The target is a DUF4377 domain-containing protein from Bacteroides.

Target sequence: MFFLVVAMLLCRGVAYAYSPSANDPISKSGGIEQDIPPPHIPPPPLPSQIFLHVGEISETPYPMIGAMVWECDNPPVGIEQEESYIFGTMIILRIKGVAAGRYQVDMKWYNPLNPGQPPLGRQTIEVIVQPWP

Starting nanobody, numbered sequentially along the chain: QVQLQESGGGSVQAGGSLKLSCAASGRILSIEEFGWFRQAPGQDREFVATINRYGITDYADSVKGRFTISRDNAKNTGYLQMNSLKPEDTAVYYCAAVIVEEDDPSTLPIYWGQGTQVTVSS

The predicted pose of the binder on its target:
Amino acid sequence: MFFLVVAMLLCRGVAYAYSPSANDPISKSGGIEQDIPPPHIPPPPLPSQIFLHVGEISETPYPMIGAMVWECDNPPVGIEQEESYIFGTMIILRIKGVAAGRYQVDMKWYNPLNPGQPPLGRQTIEVIVQPWP
Amino acid sequence: QVQLQESGGGSVQAGGSLKLSCAASGRILSIEEFGWFRQAPGQDREFVATINRYGITDYADSVKGRFTISRDNAKNTGYLQMNSLKPEDTAVYYCAAVIVEEDDPSTLPIYWGQGTQVTVSS
Repeated sequence: MFFLVVAMLLCRGVAYAYSPSANDPISKSGGIEQDIPPPHIPPPPLPSQIFLHVGEISETPYPMIGAMVWECDNPPVGIEQEESYIFGTMIILRIKGVAAGRYQVDMKWYNPLNPGQPPLGRQTIEVIVQPWP
Repeated sequence: QVQLQESGGGSVQAGGSLKLSCAASGRILSIEEFGWFRQAPGQDREFVATINRYGITDYADSVKGRFTISRDNAKNTGYLQMNSLKPEDTAVYYCAAVIVEEDDPSTLPIYWGQGTQVTVSS
């Protein structure tokens, strides 16, 4: 079940042009009703914790799978997502710690070229932002 | 901990050649991507070249045909052969790598070198 995904990860996409507008509410295509689950590739996992000092940007690579991206879903005030970039077959997720604190940040895995489609996956990550000593 | 160490930078006349090296050290299972980026004063960092673990390469249009990226997996080292250098290639060159670590293979951290200066005189 994992085999064709690898070939797609070797292609450079257009993620330099990635323009997430995607804090829009997820379409409630919800709960309907096809018994047959769609075939899909599972989201690449993110680290469960990210450690930062105030003002730093964390960079987390994940493999490019089609047009799919990780994006913060309504992040808390102390957390900002910065513009991502492509590095080879990877997309680099960039998260900035704006204020000291421990944050639970909801991440959504979705297709920004089809924003009406609900996210195909989610992960909550903990972002710990420390003051400078 | 994983570290990247660049070498091979320096000054050269236009038309000359340099070869940059980037040695990765630490507890490494694999290097998924090696890449070179560069930054000239007052400009944003720009992509130069990448090579993945299977040897598939990509280049910025401005360097195609003049620069060649390669890697030696046994040494965990990436290389950038720079030929036909122009004054416009003057920049700090940064090596980067996406690495699977022995201690946490479920994530893909990115590492950066400190940069090496390349200066091309007319």

All structures and binding outcomes described here come from computational prediction, and none has been measured.

With E101D in place, the target is predicted to be engaged far worse than by the starting design. E101, in the binder's CDR3, has no lasting contact with the target, yet shortening it by one methylene leaves a mutant that cannot be placed reliably. The contacts do not explain this, though an effect on the loop's shape is possible. The starting sequence remains the working design.

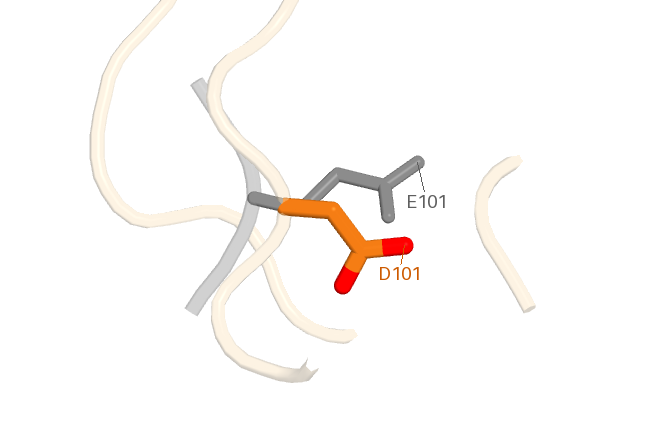
E101D, with no target residue near enough to draw; in the close-ups, the old side chain is gray, the new one orange and target residues blue. Here and below, any dashes link polar atoms that lie close in one sampled model; some don't hold up in repeat predictions, and the text doesn't count them.

Swapped into the working design, G35L is predicted to impair binding severely. G35 in CDR1 only grazes the target's F87, and with leucine there the model finds no convincing complex. Glycine has no side chain, so it plausibly leaves room for the target's ring that leucine would take up. G35 stays.

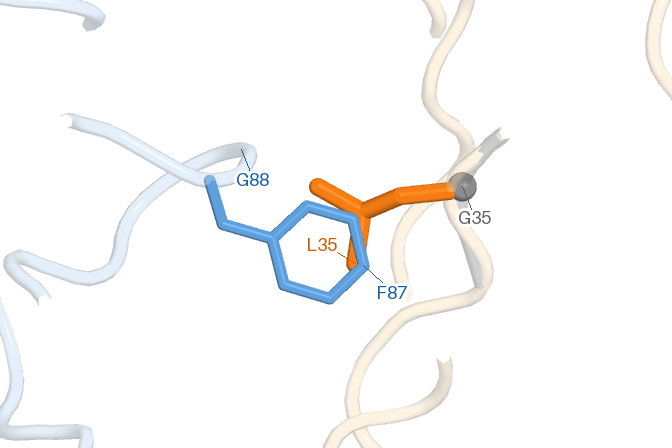
G35L laid onto the earlier design's pose, with target F87 and G88.

Versus the working design, the S106D/P109Q/I110M mutant is predicted to be a much stronger binder. All three positions lie in CDR3. I110 rests against the target's E59, P61 and F87, whereas M110 gives up E59, keeps the other two and reaches Y85 and I92. A flexible, unbranched methionine may suit this hydrophobic strand surface better. D106 only brushes target P45, Q109 skims target P61 as the proline did, and the binder's L108 gains contact with P61. This mutant alone cannot apportion the gain. It becomes the working design.

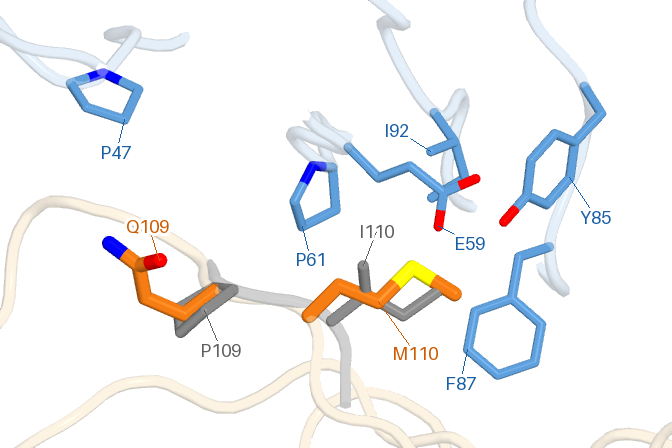
I110M and P109Q, with target P47, E59, P61, Y85, F87 and I92.

Engineered into the working design, T50G/V98R/L108S is predicted to loosen binding drastically. Beforehand, T50 in CDR2 lies against target F87 and G88, while in CDR3 V98 covers target P61, F87 and M90 and L108 covers P61 and M90. Afterwards there is no dependable binding geometry. The mutations strip two side chains of packing surface and put a charge into a nonpolar patch, any of which could be responsible. None is kept.

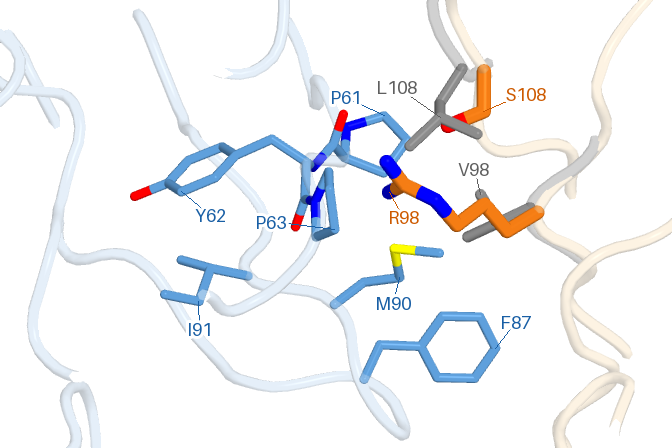
V98R and L108S laid onto the earlier design's pose, with target P61, Y62, P63, F87, M90 and I91.

Following E33K/T50D/D106F, the target is expected to be bound far worse than by the working design. E33 in CDR1 sits against target F87 and G88 and hydrogen bonds to T89, including its backbone. K33 cannot accept hydrogen bonds and retains only F87. D50 loses G88 and brings a charge beside the F87 ring, while F106 stays marginal to target P45. The binder's E32 and V98 also lose target M90, although its T107 gains L46. A weakened hold on the target's G88–T89 loop is a plausible cause, and the mutant is dropped.

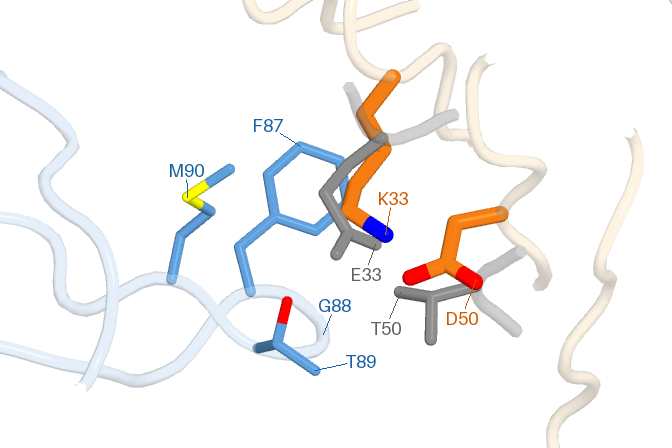
E33K and T50D, with target F87, G88, T89 and M90.

With E32Q/E33D/T107D in place, predicted engagement is much poorer than for the working design. The binder's E32 had been touching target M90, E33 bonding to target T89, and T107 leaning on target P47, but the mutant has no trustworthy placement. Aspartate at 33 keeps the charge and may be too short to reach T89, though the other two mutations could equally be at fault. The working design is unchanged.

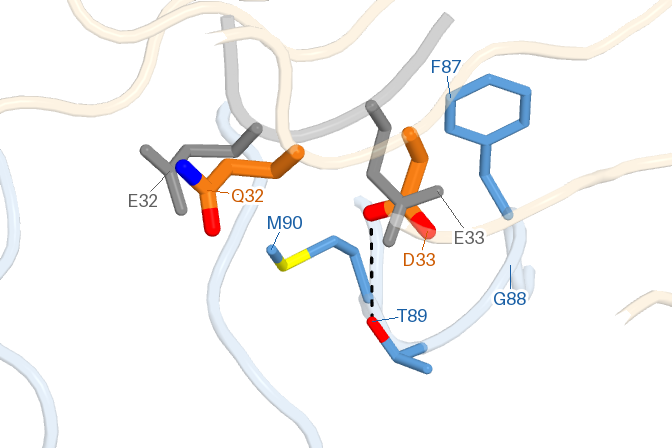
E33D and E32Q, with target F87, G88, T89 and M90.

Swapped into the working design, F34L/T50I/A96L is predicted to impair binding greatly. The binder's T50 and A96 both border target F87, which its F34 only grazes, and the model cannot settle on a complex for the mutant. Larger side chains at 50 and 96 may crowd the space that the ring occupies. The combination is set aside.

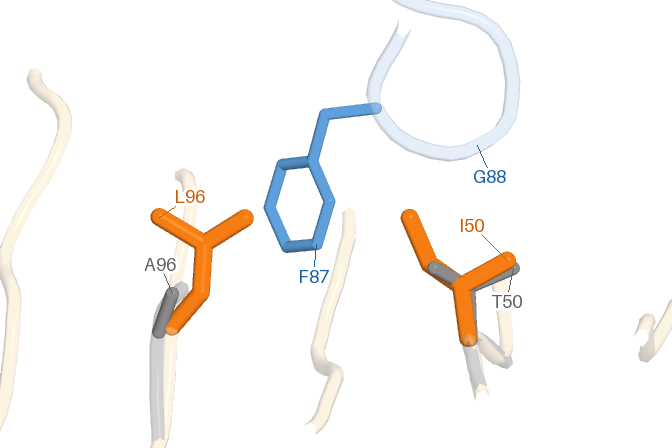
T50I and A96L laid onto the earlier design's pose, with target F87 and G88.

Versus the working design, F34L on its own is probably the stronger binder. This CDR1 position has only a glancing contact with target F87 before and after, so the contacts do not account for the gain. The result does suggest that the preceding loss came from T50I, A96L or the combination. F34L joins the working design.

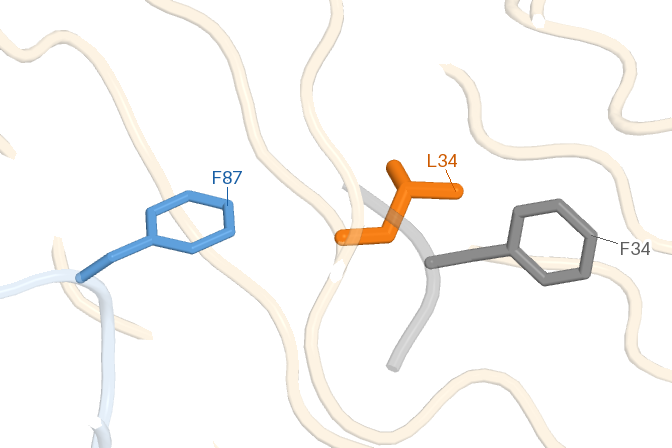
F34L, with target F87.

Engineered into the working design, the reversion M110I is predicted to loosen binding sharply. Isoleucine returns to target E59, P61 and F87 and gives up Y85 and I92, and the binder's framework residue F37 loses Y85 as well. This isolates position 110 and supports methionine as a contributor to the earlier CDR3 gain, probably because it reaches hydrophobic surface that the shorter, branched side chain misses. M110 is retained.

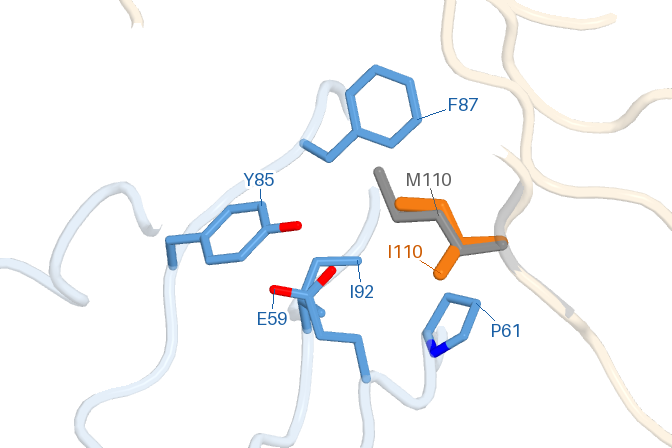
M110I, with the old binder laid onto the new pose and target E59, P61, Y85, F87 and I92 drawn.

Following L34I/D58N/A97V, the target is expected to be bound about as well as by the working design. I34 remains peripheral to target F87, N58 in CDR2 makes a faint contact with target S21, and V97 in CDR3 loses the light touch that alanine had on F87. Elsewhere the binder's T107 picks up target P45 and L46, and its L108 picks up Y62. These extra contacts bring no net predicted benefit, and the mutations are not carried forward.

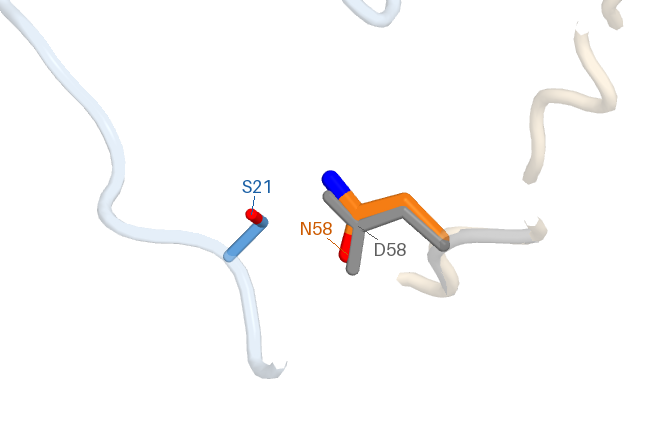
D58N, with the old binder laid onto the new pose and target S21 drawn.

With L108F in place, the target is predicted to be engaged about as well as by the working design. Phenylalanine keeps leucine's contacts with target P61 and M90 and extends to P63, while the binder's M110 adds E59. Aromatic rings often stack well on prolines, but here leucine apparently covers enough of the patch already. L108 stays for now.

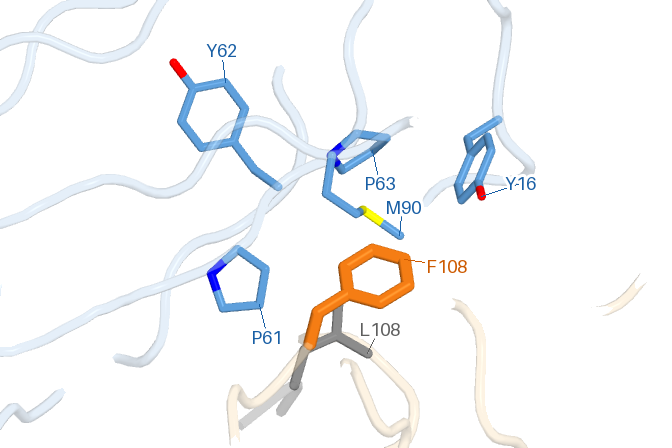
L108F, with target Y16, P61, Y62, P63 and M90.

Swapped into the working design, V98T is predicted to impair binding severely. Threonine has nearly the shape of valine and still meets target P61 and F87, but it loses M90. Replacing a methyl with a hydroxyl probably costs both that packing and the energy of burying a polar group among nonpolar side chains. Shape alone seems insufficient here, and V98 is kept.

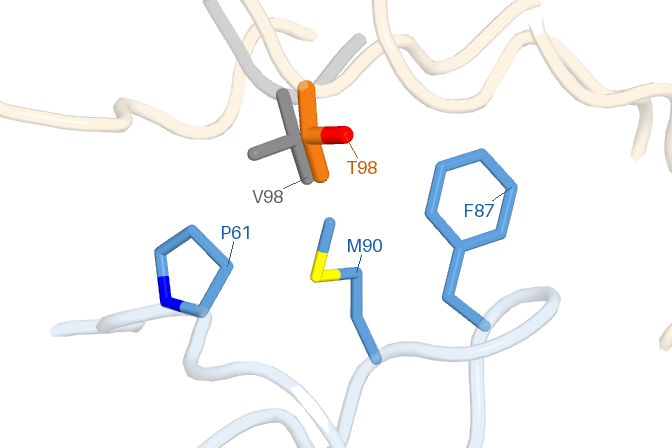
V98T, with target P61, F87 and M90.

Versus the working design, the L34V/T50Y/L108M mutant is probably a far weaker binder. The binder shifts on the target. Y50 touches target G88 as well as F87, M108 trades target P61 for P63 while keeping M90, and V34 still only skims F87. The binder's T107 gains target P45, but its F37 loses Y85. A bulky tyrosine beside F87 could force such a shift, although the three mutations are not separated. The mutant is discarded.

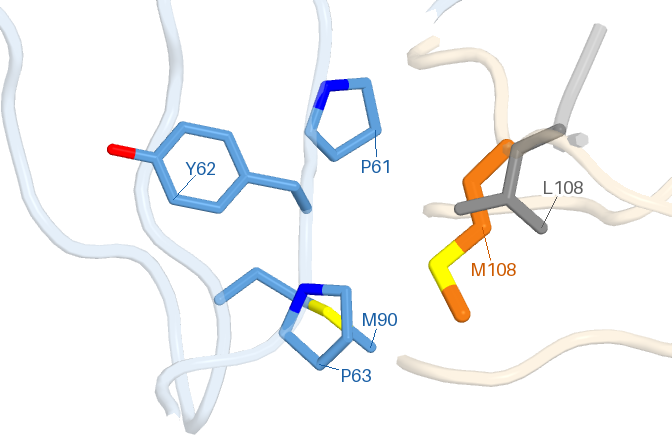
L108M, with target P61, Y62, P63 and M90.

Engineered into the working design, L108G is predicted to loosen binding greatly. Without a side chain, the position loses target M90 and keeps only a trace of contact with P61, and the binder's M110 reaching E59 does not compensate. Since phenylalanine is tolerated here, the likely requirement is hydrophobic bulk over this patch, though glycine may also make CDR3 floppier. The mutation is not adopted.

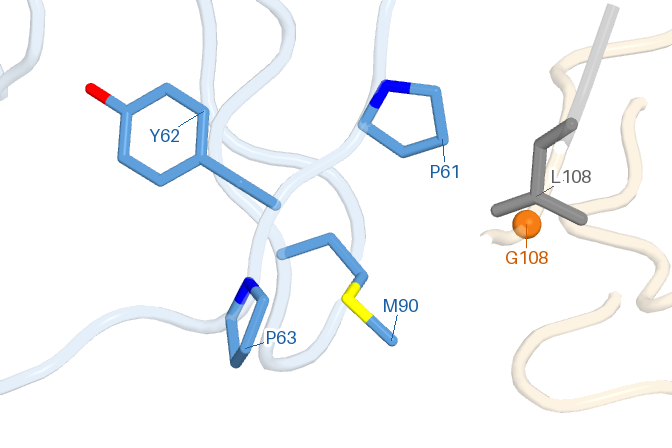
L108G, with target P61, Y62, P63 and M90.

Following E33M, the target is expected to be bound worse than by the working design. Methionine still lies along target F87 and G88 and rests against T89, but the hydrogen bonds to T89 are gone, as is the contact with M90. A nonpolar side chain of similar length thus seems to replace only part of what glutamate provides at this loop. E33 stays.

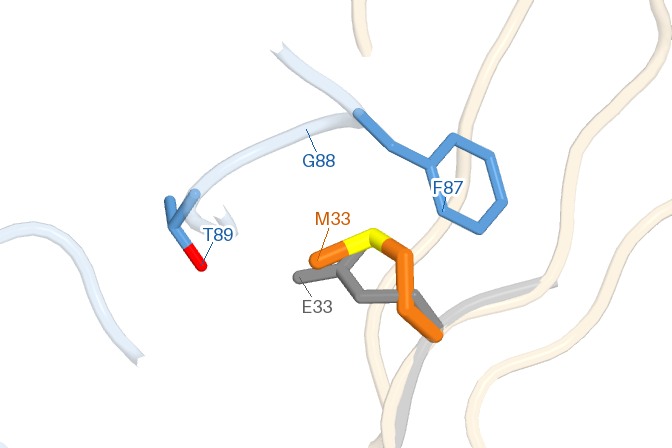
E33M, with the old binder laid onto the new pose and target F87, G88 and T89 drawn.

With L34I/T50A/L108F in place, the target is predicted to be engaged better than by the working design. I34 remains at the fringe of target F87, A50 keeps threonine's contact with that ring, and F108 adds target P63 to P61 and M90. The binder's framework residue F47 now meets F87 too. A smaller residue at 50 may let the ring settle against the framework, but T50A is never tested alone. L108F by itself made no clear difference, so the gain can only be assigned to the set, which becomes the working design.

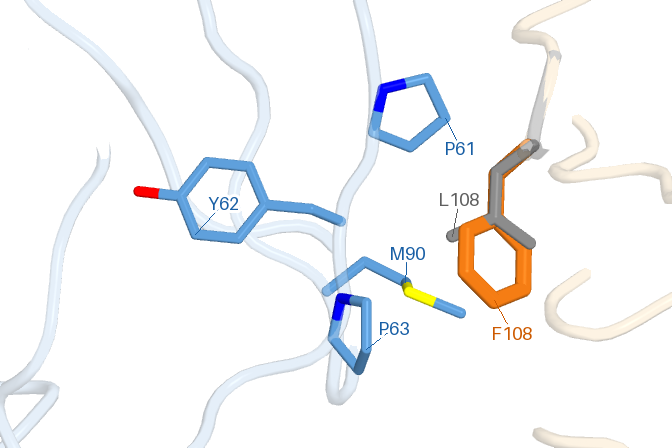
L108F, with the old binder laid onto the new pose and target P61, Y62, P63 and M90 drawn.

Swapped into the working design, E33L/N52L/Y54S is predicted to impair binding. L33 keeps target F87 and G88 but cannot hydrogen bond to T89. In CDR2, L52 presses on T89 where asparagine only brushed it, and position 54 has no lasting target contact in either form. The binder's E32 also loses target M90. The result fits E33M in suggesting that nonpolar contact with T89 does not replace the hydrogen bonds, though the other mutations may contribute. None is carried forward.

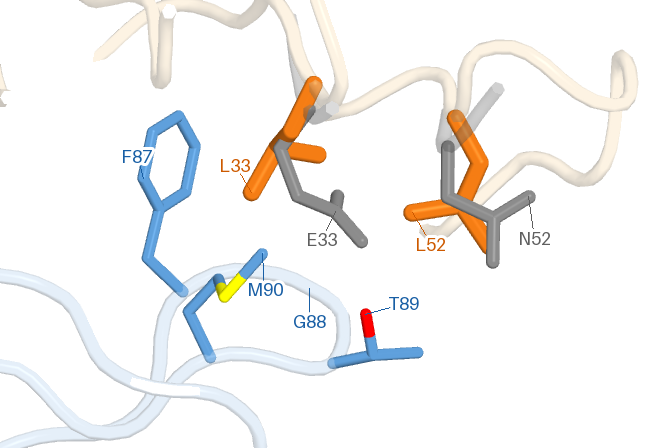
E33L and N52L, with target F87, G88, T89 and M90.

Versus the working design, the I34V/G35H/F108Y mutant is probably a much weaker binder. The binder's I34 and G35 had been at the edge of target F87, with F108 spread over target P61, P63 and M90, and the mutant yields no reliable complex. Histidine at 35 may obstruct F87, as leucine seemed to, but the smaller residue at 34 and the added hydroxyl at 108 cannot be excluded. The working design stands.

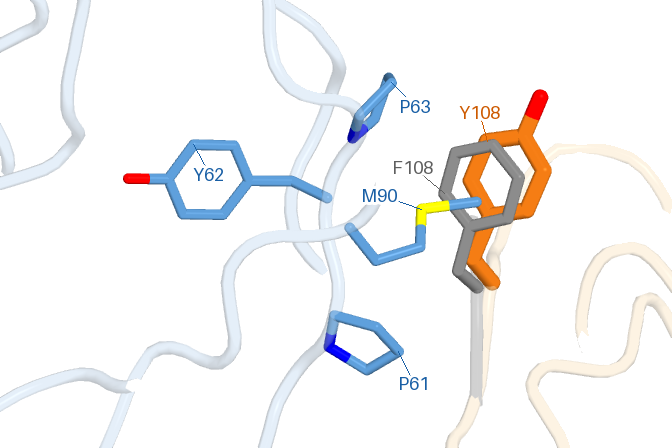
F108Y laid onto the earlier design's pose, with target P61, Y62, P63 and M90.

The best design overall carries F34I/T50A/S106D/L108F/P109Q/I110M. It is predicted to bind far better than the starting nanobody, with a confidently modelled interface.

Final sequence: QVQLQESGGGSVQAGGSLKLSCAASGRILSIEEIGWFRQAPGQDREFVAAINRYGITDYADSVKGRFTISRDNAKNTGYLQMNSLKPEDTAVYYCAAVIVEEDDPDTFQMYWGQGTQVTVSS

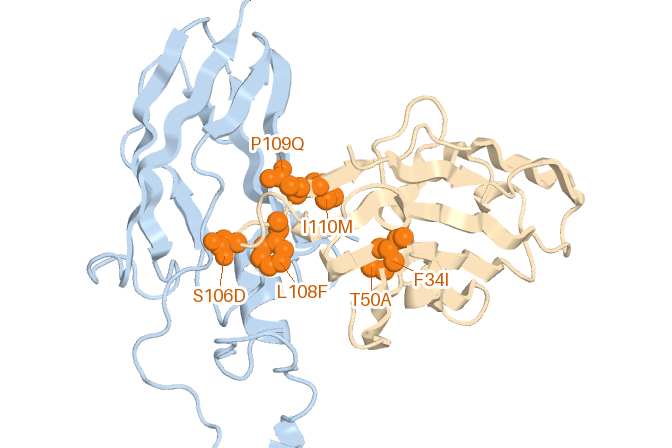
The whole final complex, with the target in pale blue, the binder in pale orange and the side chains that differ from the start as orange spheres.

The predictions favor a binder that encloses the target's F87 and covers the hydrophobic strand surface beside it. The binder's F37, F47, A50, A96, V98 and M110 all meet that ring, and leaving it room appears important. Glycine is favored at 35 and small residues at 50 and 96. Every mutant with a bulky replacement at these positions fares much worse, although only G35L is tested alone.

In CDR3, the predictions favor valine at 98 against target P61, F87 and M90, leucine or phenylalanine at 108 over P61 and M90, and methionine at 110 reaching I92. At the target's G88–T89 loop they favor glutamate at binder position 33, apparently for its hydrogen bonds to T89. Position 34 does better with leucine than phenylalanine, and isoleucine serves in the final design, for reasons the contacts do not reveal. The final model also has binder E32 on target M90, T107 on P47, W112 hydrogen bonded to E59 and D58 in a salt bridge with R12, none of them probed individually.

The predictions argue against a polar group at binder position 98, removing the side chain at 108, returning to isoleucine at 110 and giving up the carboxylate at 33. Even conservative mutations away from the target deserve caution, since E101D brings a large predicted loss at a position with no steady contact.